The target was a ChrR-like cupin domain-containing protein from unclassified Candidatus Rokubacteria.

Target sequence: MTDTPPSLFVDVAGRPWQERRPGIHWKVLWEEGDRRAVLMRYAPGAAIPRHRHLGDEQIFVLEGSVTDDTGTCTRGNYARRPPGCVHAVVSPGGALVLAIMTGGTEPVETVARDARHR

Starting nanobody, numbered sequentially: QVQLQESGGGLVQAGGSLRLSCAASGRTSGILIMGWFRQAPGKEREFVAAIDVKDGSTYDADSVKGRFAISRDNAKNTVYLQMNSLKPEDTAVYYCAALDLRVDFDENEPYNYWGQGTQVTVSS

This is the structural model for those sequences.
């Protein structure tokens, strides 16, 4: 009997895709408490509206690219969304992304939009 | 606010061509992506094509690759969708759309700004 937990091995191909929003699907690879790893698929043209990350998110792009207002992460590259990060994301050509995240996200309440854009 | 106005839809025989236009007006300087979606009756709206307005990169859905081409005229804030080799399955309402990542949008919508749509009907 060991004090260390064993490795987790996941058959990713055997997991079903589940829709998260228009054009975005994911597979949950593992989940423990408020932490999870997911494989995300963006259809071409898919986007995620502005949201705040409550915890850390790390991504690695396996195919295609994802873009927010500060930059683009392409295949073979990594991006980190620290707690408090606010952004929207688009994948014009589609993407396959591994994401590891803690906590969740919340929609951004935009008092400035309502007061200043009206 | 951004307003999008489509034009160029209509009736065409299979194998024919049409060119759709979408003119953007208003506060357009923050637009990152412009593109086209389509919706046939009883079907979900689907992505057709998009163009990155900063670098001109284009993206096409597999169902239209090689037949449709998106392009942009920066001087007129206008994007075009050239549709060639049209098939009856291309019959749909075509919507121009634009994305500004710094402006809030409905979480149920992939882009912030949408045109009213233009009908394309391809007869057999």
């Amino acid at each position: 009997m060991t004090d260390t937990p064993p490795s987790l091995f996941v058959d990713v191909a055997g997991r079903p895709w589940q829709e998260r929003r228009p054009g975005i699907h994911w597979k949950v690879l593992w989940e423990e408490g408020d932490r999870r790893a997911v494989l995300m698929r963006y259809a071409p043209g898919a986007a995620i509206p502005r949201h705040r990350h409550l915890g850390d998110e790390q991504i690695f792009v396996l195919e295609g690219s994802v873009t927010d207002d500060t930059g683009t992460c392409t295949r073979g590259n990594y991006a980190r969304r620290p707690p408090g990060c606010v952004h929207a994301v688009v994948s014009p050509g589609g993407a396959l992304v591994l994401a590891i995240m803690t906590g969740g996200t919340e929609p951004v309440e935009t008092v400035a939009r309502d007061a200043r854009h009206r | 606010q951004v307003q999008l106005q489509e034009s160029g839809g209509g009736l065409v025989q299979a194998g024919g061509s049409l060119r759709l236009s979408c003119a953007a007006s208003g506060r357009t300087s923050g637009i990152l992506i412009m593109g086209w979606f389509r919706q046939a009756p009883g079907k979900e709206r689907e992505f057709v094509a998009a163009i990155d307005v900063k670098d001109g990169s284009t993206y096409d859905a597999d169902s239209v690759k090689g037949r449709f081409a998106i392009s942009r005229d920066n001087a007129k804030n206008t994007v075009y969708l050239q549709m060639n080799s049209l098939k009856p399955e291309d019959t749909a309402v075509y919507y121009c759309a634009a994305l500004d990542l710094r402006v809030d949008f409905d979480e149920n919508e992939p882009y912030n700004y949408w045109g009213q749509g233009t009908q394309v009907t391809v007869s057999s």

All structures and effects on binding were computed with a model rather than measured.

## Variant 1

Swapping two CDR3 aromatics, F105A and Y111R, reduced predicted binding relative to the starting design. Phe105 had rested against target Ala47 and Pro49, and Tyr111 against target Gly45. The variant could not be placed reliably, so lost aromatic packing was only a plausible explanation.

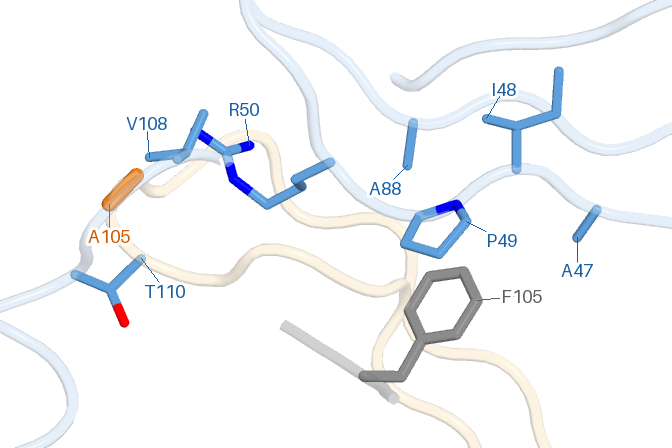
F105A overlaid on the earlier pose near target Ala47 and Pro49, with the old side chain gray, the new one orange and target residues blue. Throughout, dashed lines are the polar contacts of just the one model drawn; a bond that most other predictions lack is treated as absent in the text.

## Variant 2

Predicted binding was also reduced by L101I and R102P in CDR3. Leu101 had nestled against target Asp68, Ala88, Val89 and Val90, while Arg102 grazed target Arg50 and Asp69. No dependable pose emerged, though a β-branched residue beside a proline may have distorted the loop.

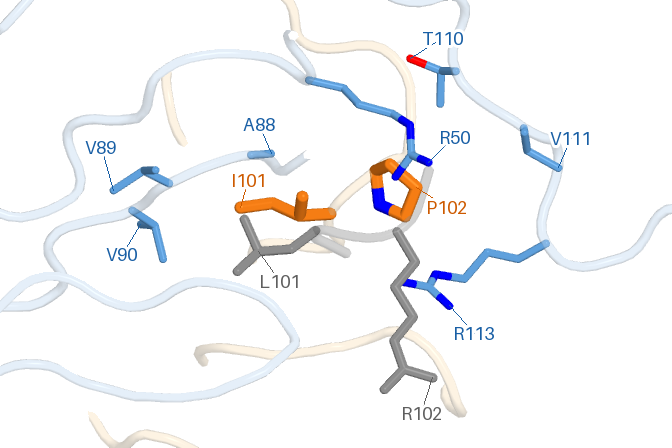
L101I and R102P near target Arg50, Ala88 and Val90.

## Variant 3

D52N in CDR2 with R102N in CDR3 greatly improved predicted binding, making this the current lead. Asp52 had lacked a steady partner, whereas Asn52 brushed target Thr67 and Thr72. Asn102 hydrogen-bonded to target Arg50, perhaps relieving repulsion between two arginines, although neither swap was tested alone.

Nearby, binder Glu107 gained a salt bridge to target Arg21 and joined binder Asn108 against target Pro22. Binder Tyr111 loosened from target Gly45.

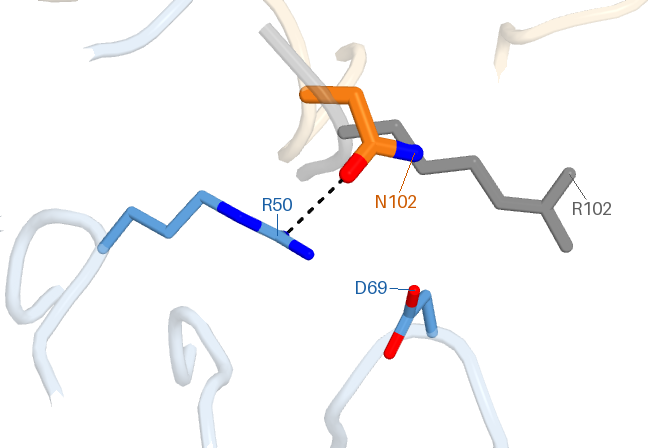
R102N beside target Arg50 and Asp69.

## Variant 4

Against the new lead, the CDR3 swaps L99I and D104S reduced predicted binding. Leu99 had sat against target Val90, which isoleucine scarcely reached. Ser104 kept the backbone pairing with target Val111 but exchanged aspartate's hydrogen bond to target Thr110 for bonds to the target backbone at Val111 and Arg113. These apparently did not offset the losses.

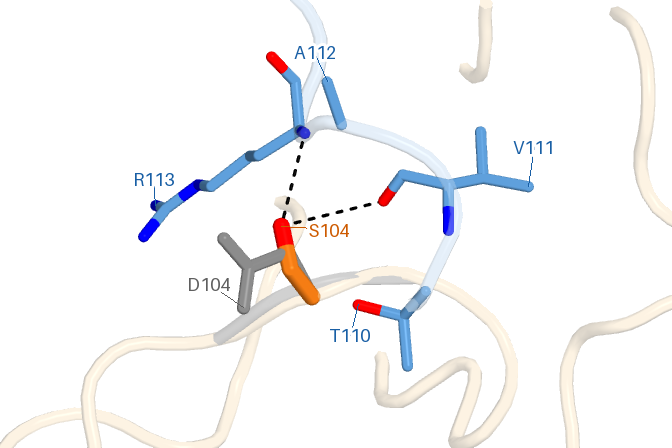
D104S alongside target Thr110 through Arg113.

## Variant 5

With I33M in CDR1 and V103L in CDR3, predicted binding was sharply reduced. Met33 preserved isoleucine's contact with target Pro92, but Leu103 lost valine's contact with target Arg113. Binder Glu107 also gave up its salt bridge to target Arg21 and its packing against Pro49, suggesting that even conservative swaps could disturb the loop.

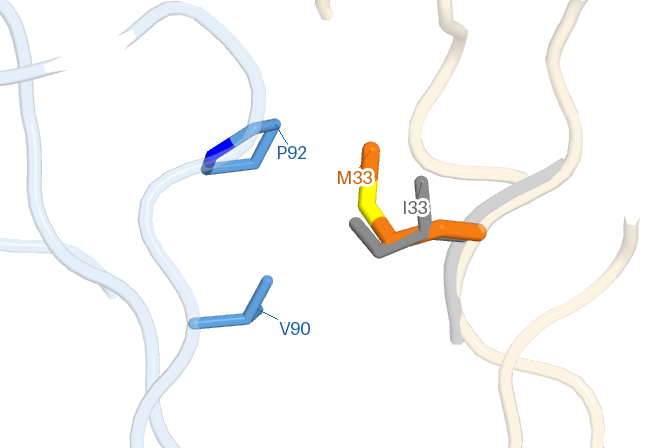
I33M near target Val90 and Pro92.

## Variant 6

The single CDR3 swap F105L greatly reduced predicted binding. The phenyl ring had spanned target Ala47, Ile48 and Pro49, whereas leucine reached only Ala47. Binder Glu107 lost its salt bridge and binder Asn108 left target Pro22, although binder Tyr111 regained target Gly45. The flat ring probably both covered this patch and positioned its neighbors, which hydrophobicity alone could not do.

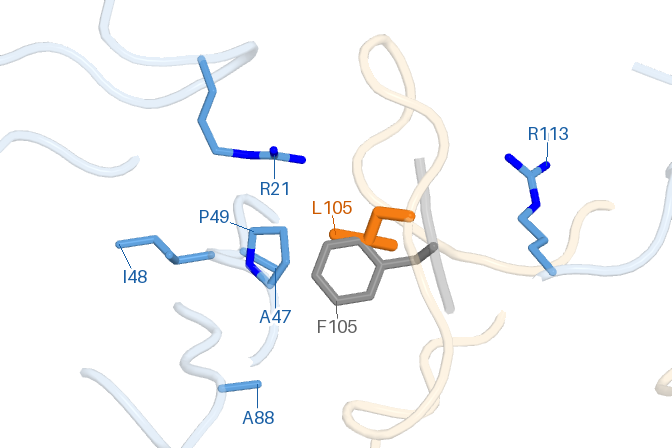
F105L beside target Ala47, Ile48 and Pro49.

## Variant 7

E107Q and Y111K, both in CDR3, left predicted binding much reduced. Glu107 had paired with target Arg21 and leaned on Pro22 and Pro49, while Tyr111 only skimmed target Gly45. The variant's placement was uncertain, but neutralizing the acid and adding a lysine plausibly suited the target's arginine poorly.

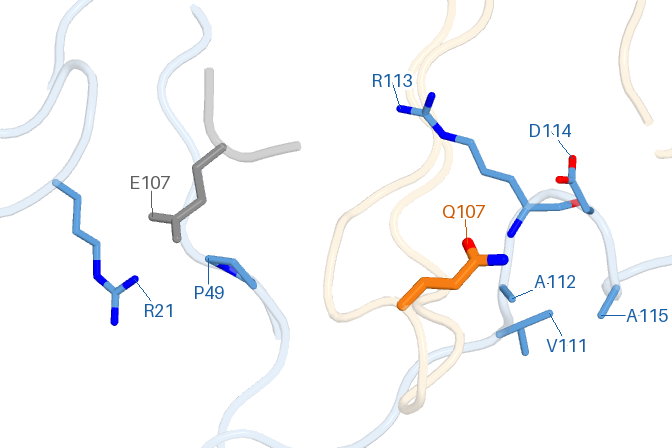
E107Q overlaid on the earlier pose near target Arg21 and Pro49.

## Variant 8

Predicted binding was greatly reduced by the CDR3 swaps F105W and E107Y. Trp105 kept phenylalanine's partners and added target Ala88, but Tyr107 offered target Arg21 a backbone hydrogen bond instead of a salt bridge. The pose moved, and binder Asn102 and Asp104 lost their hydrogen bonds to target Arg50 and Thr110. Extra aromatic surface seemed a poor exchange for these polar pairings.

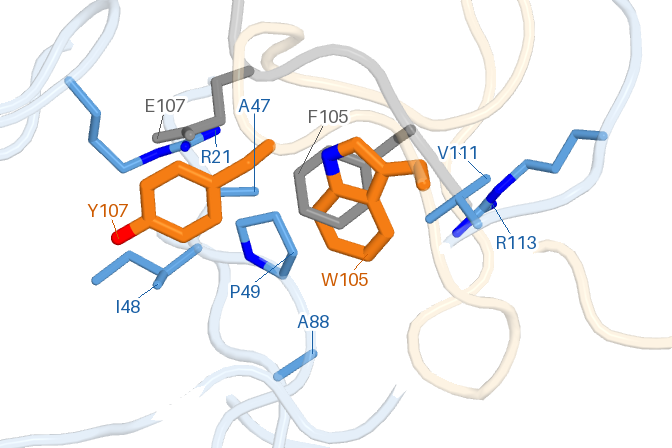
F105W and E107Y near target Arg21, Pro49 and Ala88.

## Variant 9

Combining L32H in CDR1 with E107D in CDR3 reduced predicted binding. Leu32 had lightly touched target Thr67 and Asp68, and histidine settled against target Asp69. Asp107 retained the salt bridge to target Arg21 and the contact with Pro22, but no longer reached Pro49. Glutamate's length may therefore have mattered alongside its charge, though His32 could have shared the blame.

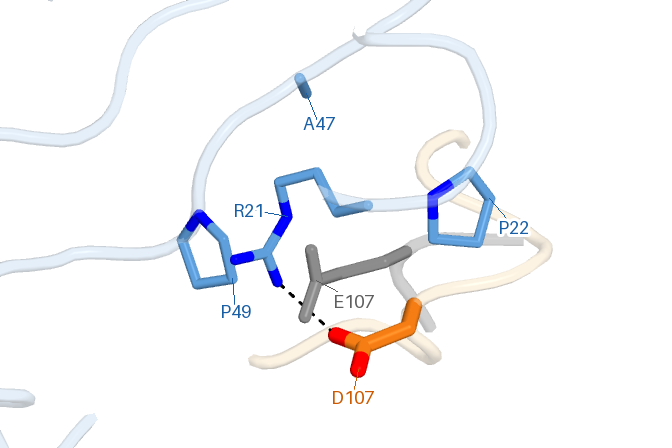
E107D near target Arg21, Pro22 and Pro49.

## Variant 10

D55L in CDR2 and F105W in CDR3 strongly reduced predicted binding. Asp55 had grazed target Thr72, while leucine lay against target Thr70 and Gly71. Trp105 kept target Ala47 and Pro49 but missed Ile48. Despite new CDR2 hydrogen bonds, binder Leu101 lost target Asp68 and binder Glu107 lost target Pro49. Tryptophan may have been too bulky, but it was never tested alone.

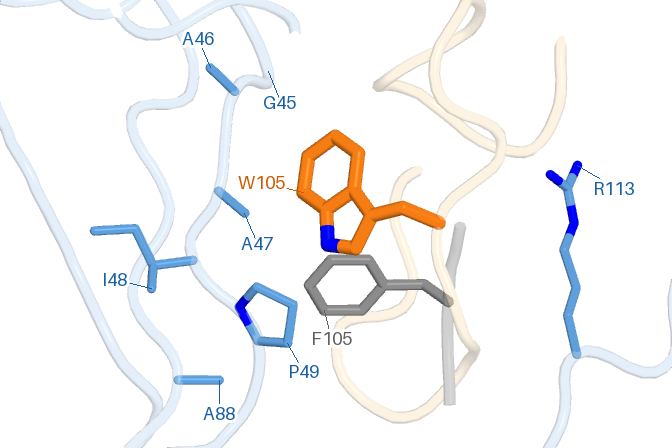
F105W beside target Ala47, Ile48 and Pro49.

## Variant 11

The CDR3 pair L99H and N112T greatly reduced predicted binding. His99 added target Ala47 to leucine's contact with Val90, and Thr112 made a backbone hydrogen bond to target Arg113 where asparagine had no stable partner. However, binder Asp104, Asn108 and Pro110 lost target Thr110, Pro22 and Ala47, respectively. The new contacts seemingly came at the expense of the loop's existing fit.

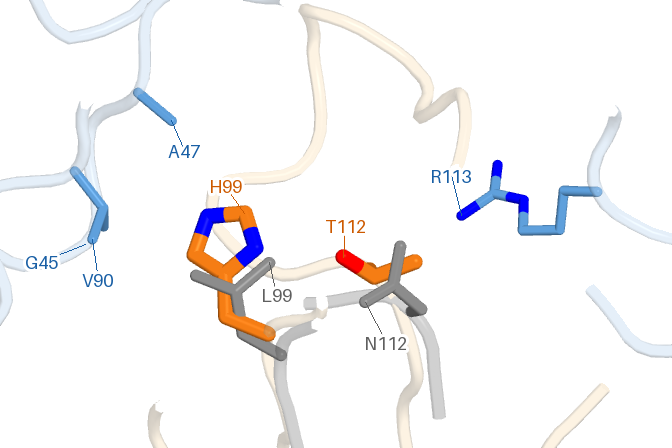
L99H and N112T with target Ala47, Val90 and Arg113.

## Variant 12

Predicted binding was heavily reduced with L101I and Y113I in CDR3. Leu101 had lain against target Asp68, Ala88 and Val90, while Tyr113 had no lasting contact. As in the earlier L101I variant, no reliable pose was found. This hinted that leucine's shape mattered, although both variants carried a second swap.

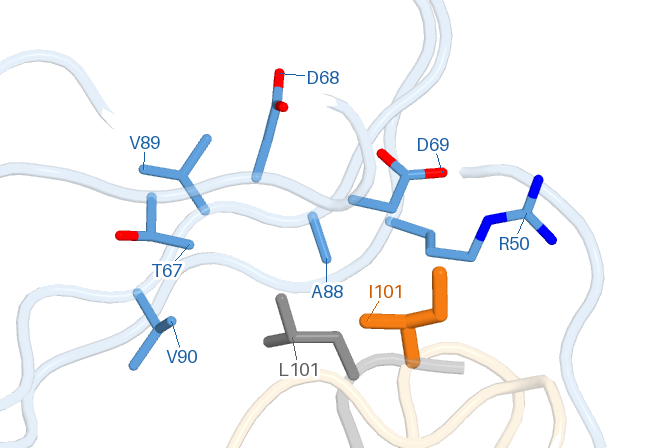
L101I near target Asp68, Ala88 and Val90.

## Variant 13

R27E in CDR1 and Y113P in CDR3 sharply reduced predicted binding. Neither position held the target steadily before or after, so direct contacts did not explain the result. The binder shifted, gaining some contacts while its Asn102 and Val103 lost target Arg50 and Arg113. Either the charge reversal or proline's backbone constraint could have acted indirectly.

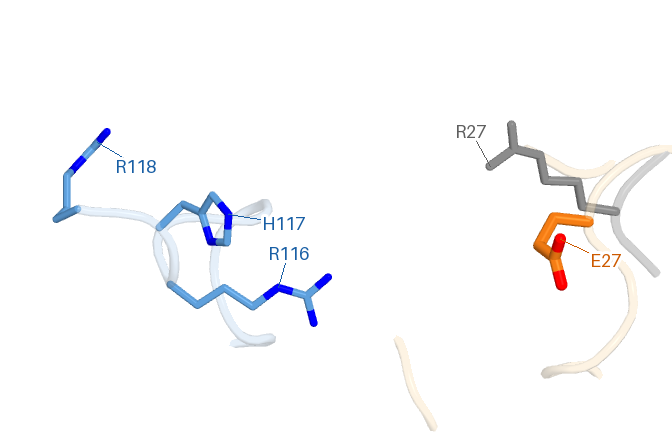
R27E with target Arg116, His117 and Arg118.

## Variant 14

On its own, N112Q in CDR3 improved predicted binding and was carried into the current lead. Neither amide engaged the target consistently, and binder Asn102 lost its hydrogen bond to target Arg50. The contacts left the gain unexplained.

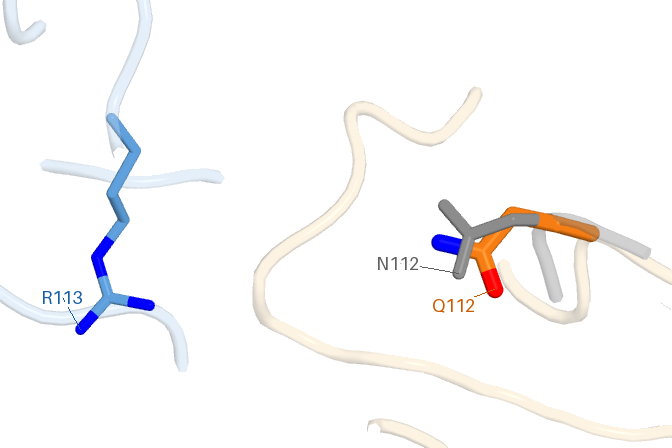
N112Q with target Arg113.

## Variant 15

Predicted binding was improved by Y59S in CDR2 and D104P in CDR3, and both joined the current lead. Tyr59 had covered target Pro92 and Gly93, which serine only brushed, along with Ser65. Asp104 had no steady partner in the preceding lead, whereas Pro104 rested on target Thr110.

Binder Arg27 gained a salt bridge to target Asp114, and binder Ile33 and Phe47 reached target Val90 and Pro92, respectively. Proline may have steadied the loop, or the smaller serine may have allowed a closer approach.

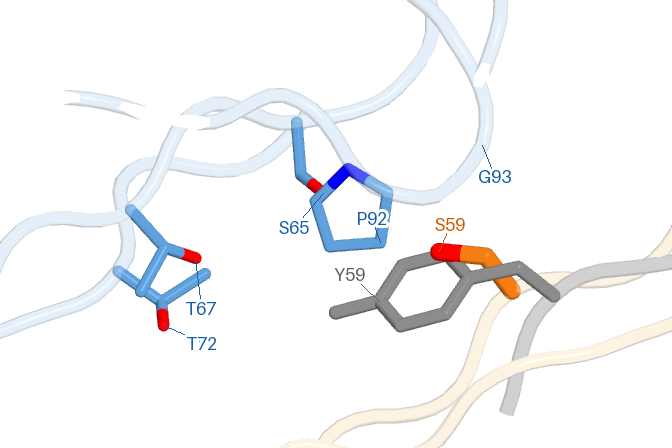
Y59S near target Ser65, Pro92 and Gly93.

## Variant 16

L32E in CDR1 with P104M in CDR3 reduced predicted binding. Glu32 pressed against target Asp69, which leucine had merely grazed, bringing like charges together. Met104 kept target Thr110 and added packing against Ala112 and a backbone hydrogen bond with Val111. Binder Asp100 gained a salt bridge to target Arg116, but binder Arg27 lost its bridge to target Asp114. Repulsion or a looser loop may have outweighed the additions.

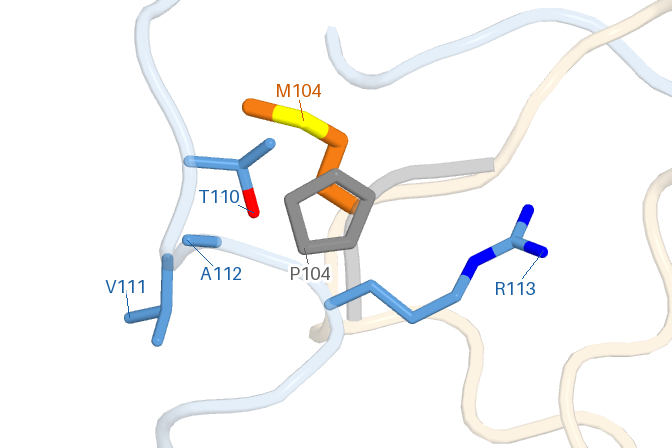
P104M alongside target Thr110 through Arg113.

## What the predictions favored

The best design was variant 15, carrying D52N, Y59S, R102N, D104P and N112Q. Its interface was modelled with confidence, and its predicted binding was greatly improved over the start.

Final sequence: QVQLQESGGGLVQAGGSLRLSCAASGRTSGILIMGWFRQAPGKEREFVAAINVKDGSTSDADSVKGRFAISRDNAKNTVYLQMNSLKPEDTAVYYCAALDLNVPFDENEPYQYWGQGTQVTVSS

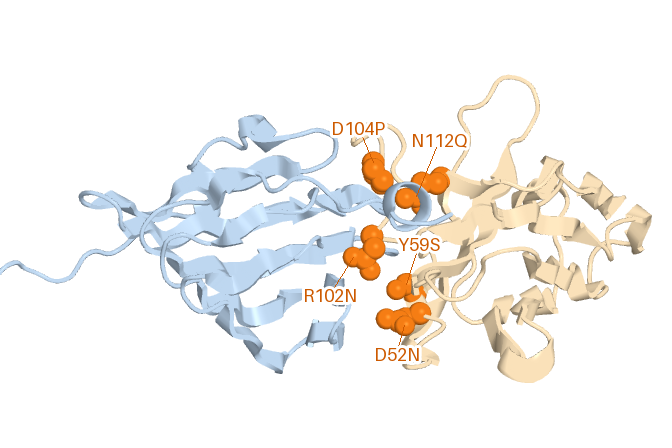
The final complex, with the target pale blue, the binder pale orange and side chains that differ from the start as orange spheres.

CDR3 carried most of the interface. The predictions favored phenylalanine at binder position 105 over target Ala47 through Pro49, glutamate at 107 facing target Arg21, and leucines at 99 and 101 around target Val90. Of these preferences, only the first was isolated by a single swap. Binder Ile33 and framework Phe47 added nonpolar packing around target Pro92.

Around this core, the favored binder had a small serine at 59, proline at 104 and glutamine at 112. Its Asn52 and Asp55 hydrogen-bonded to target Thr72, its Asn102 hydrogen-bonded to target Asp69, and its Arg27 paired with target Asp114.

The predictions disfavored variants that resized the ring at binder position 105, shortened or neutralized Glu107, replaced the core leucines, or put an acid against target Asp69. Added contacts did not help when the established CDR3 packing or salt bridges were lost in exchange.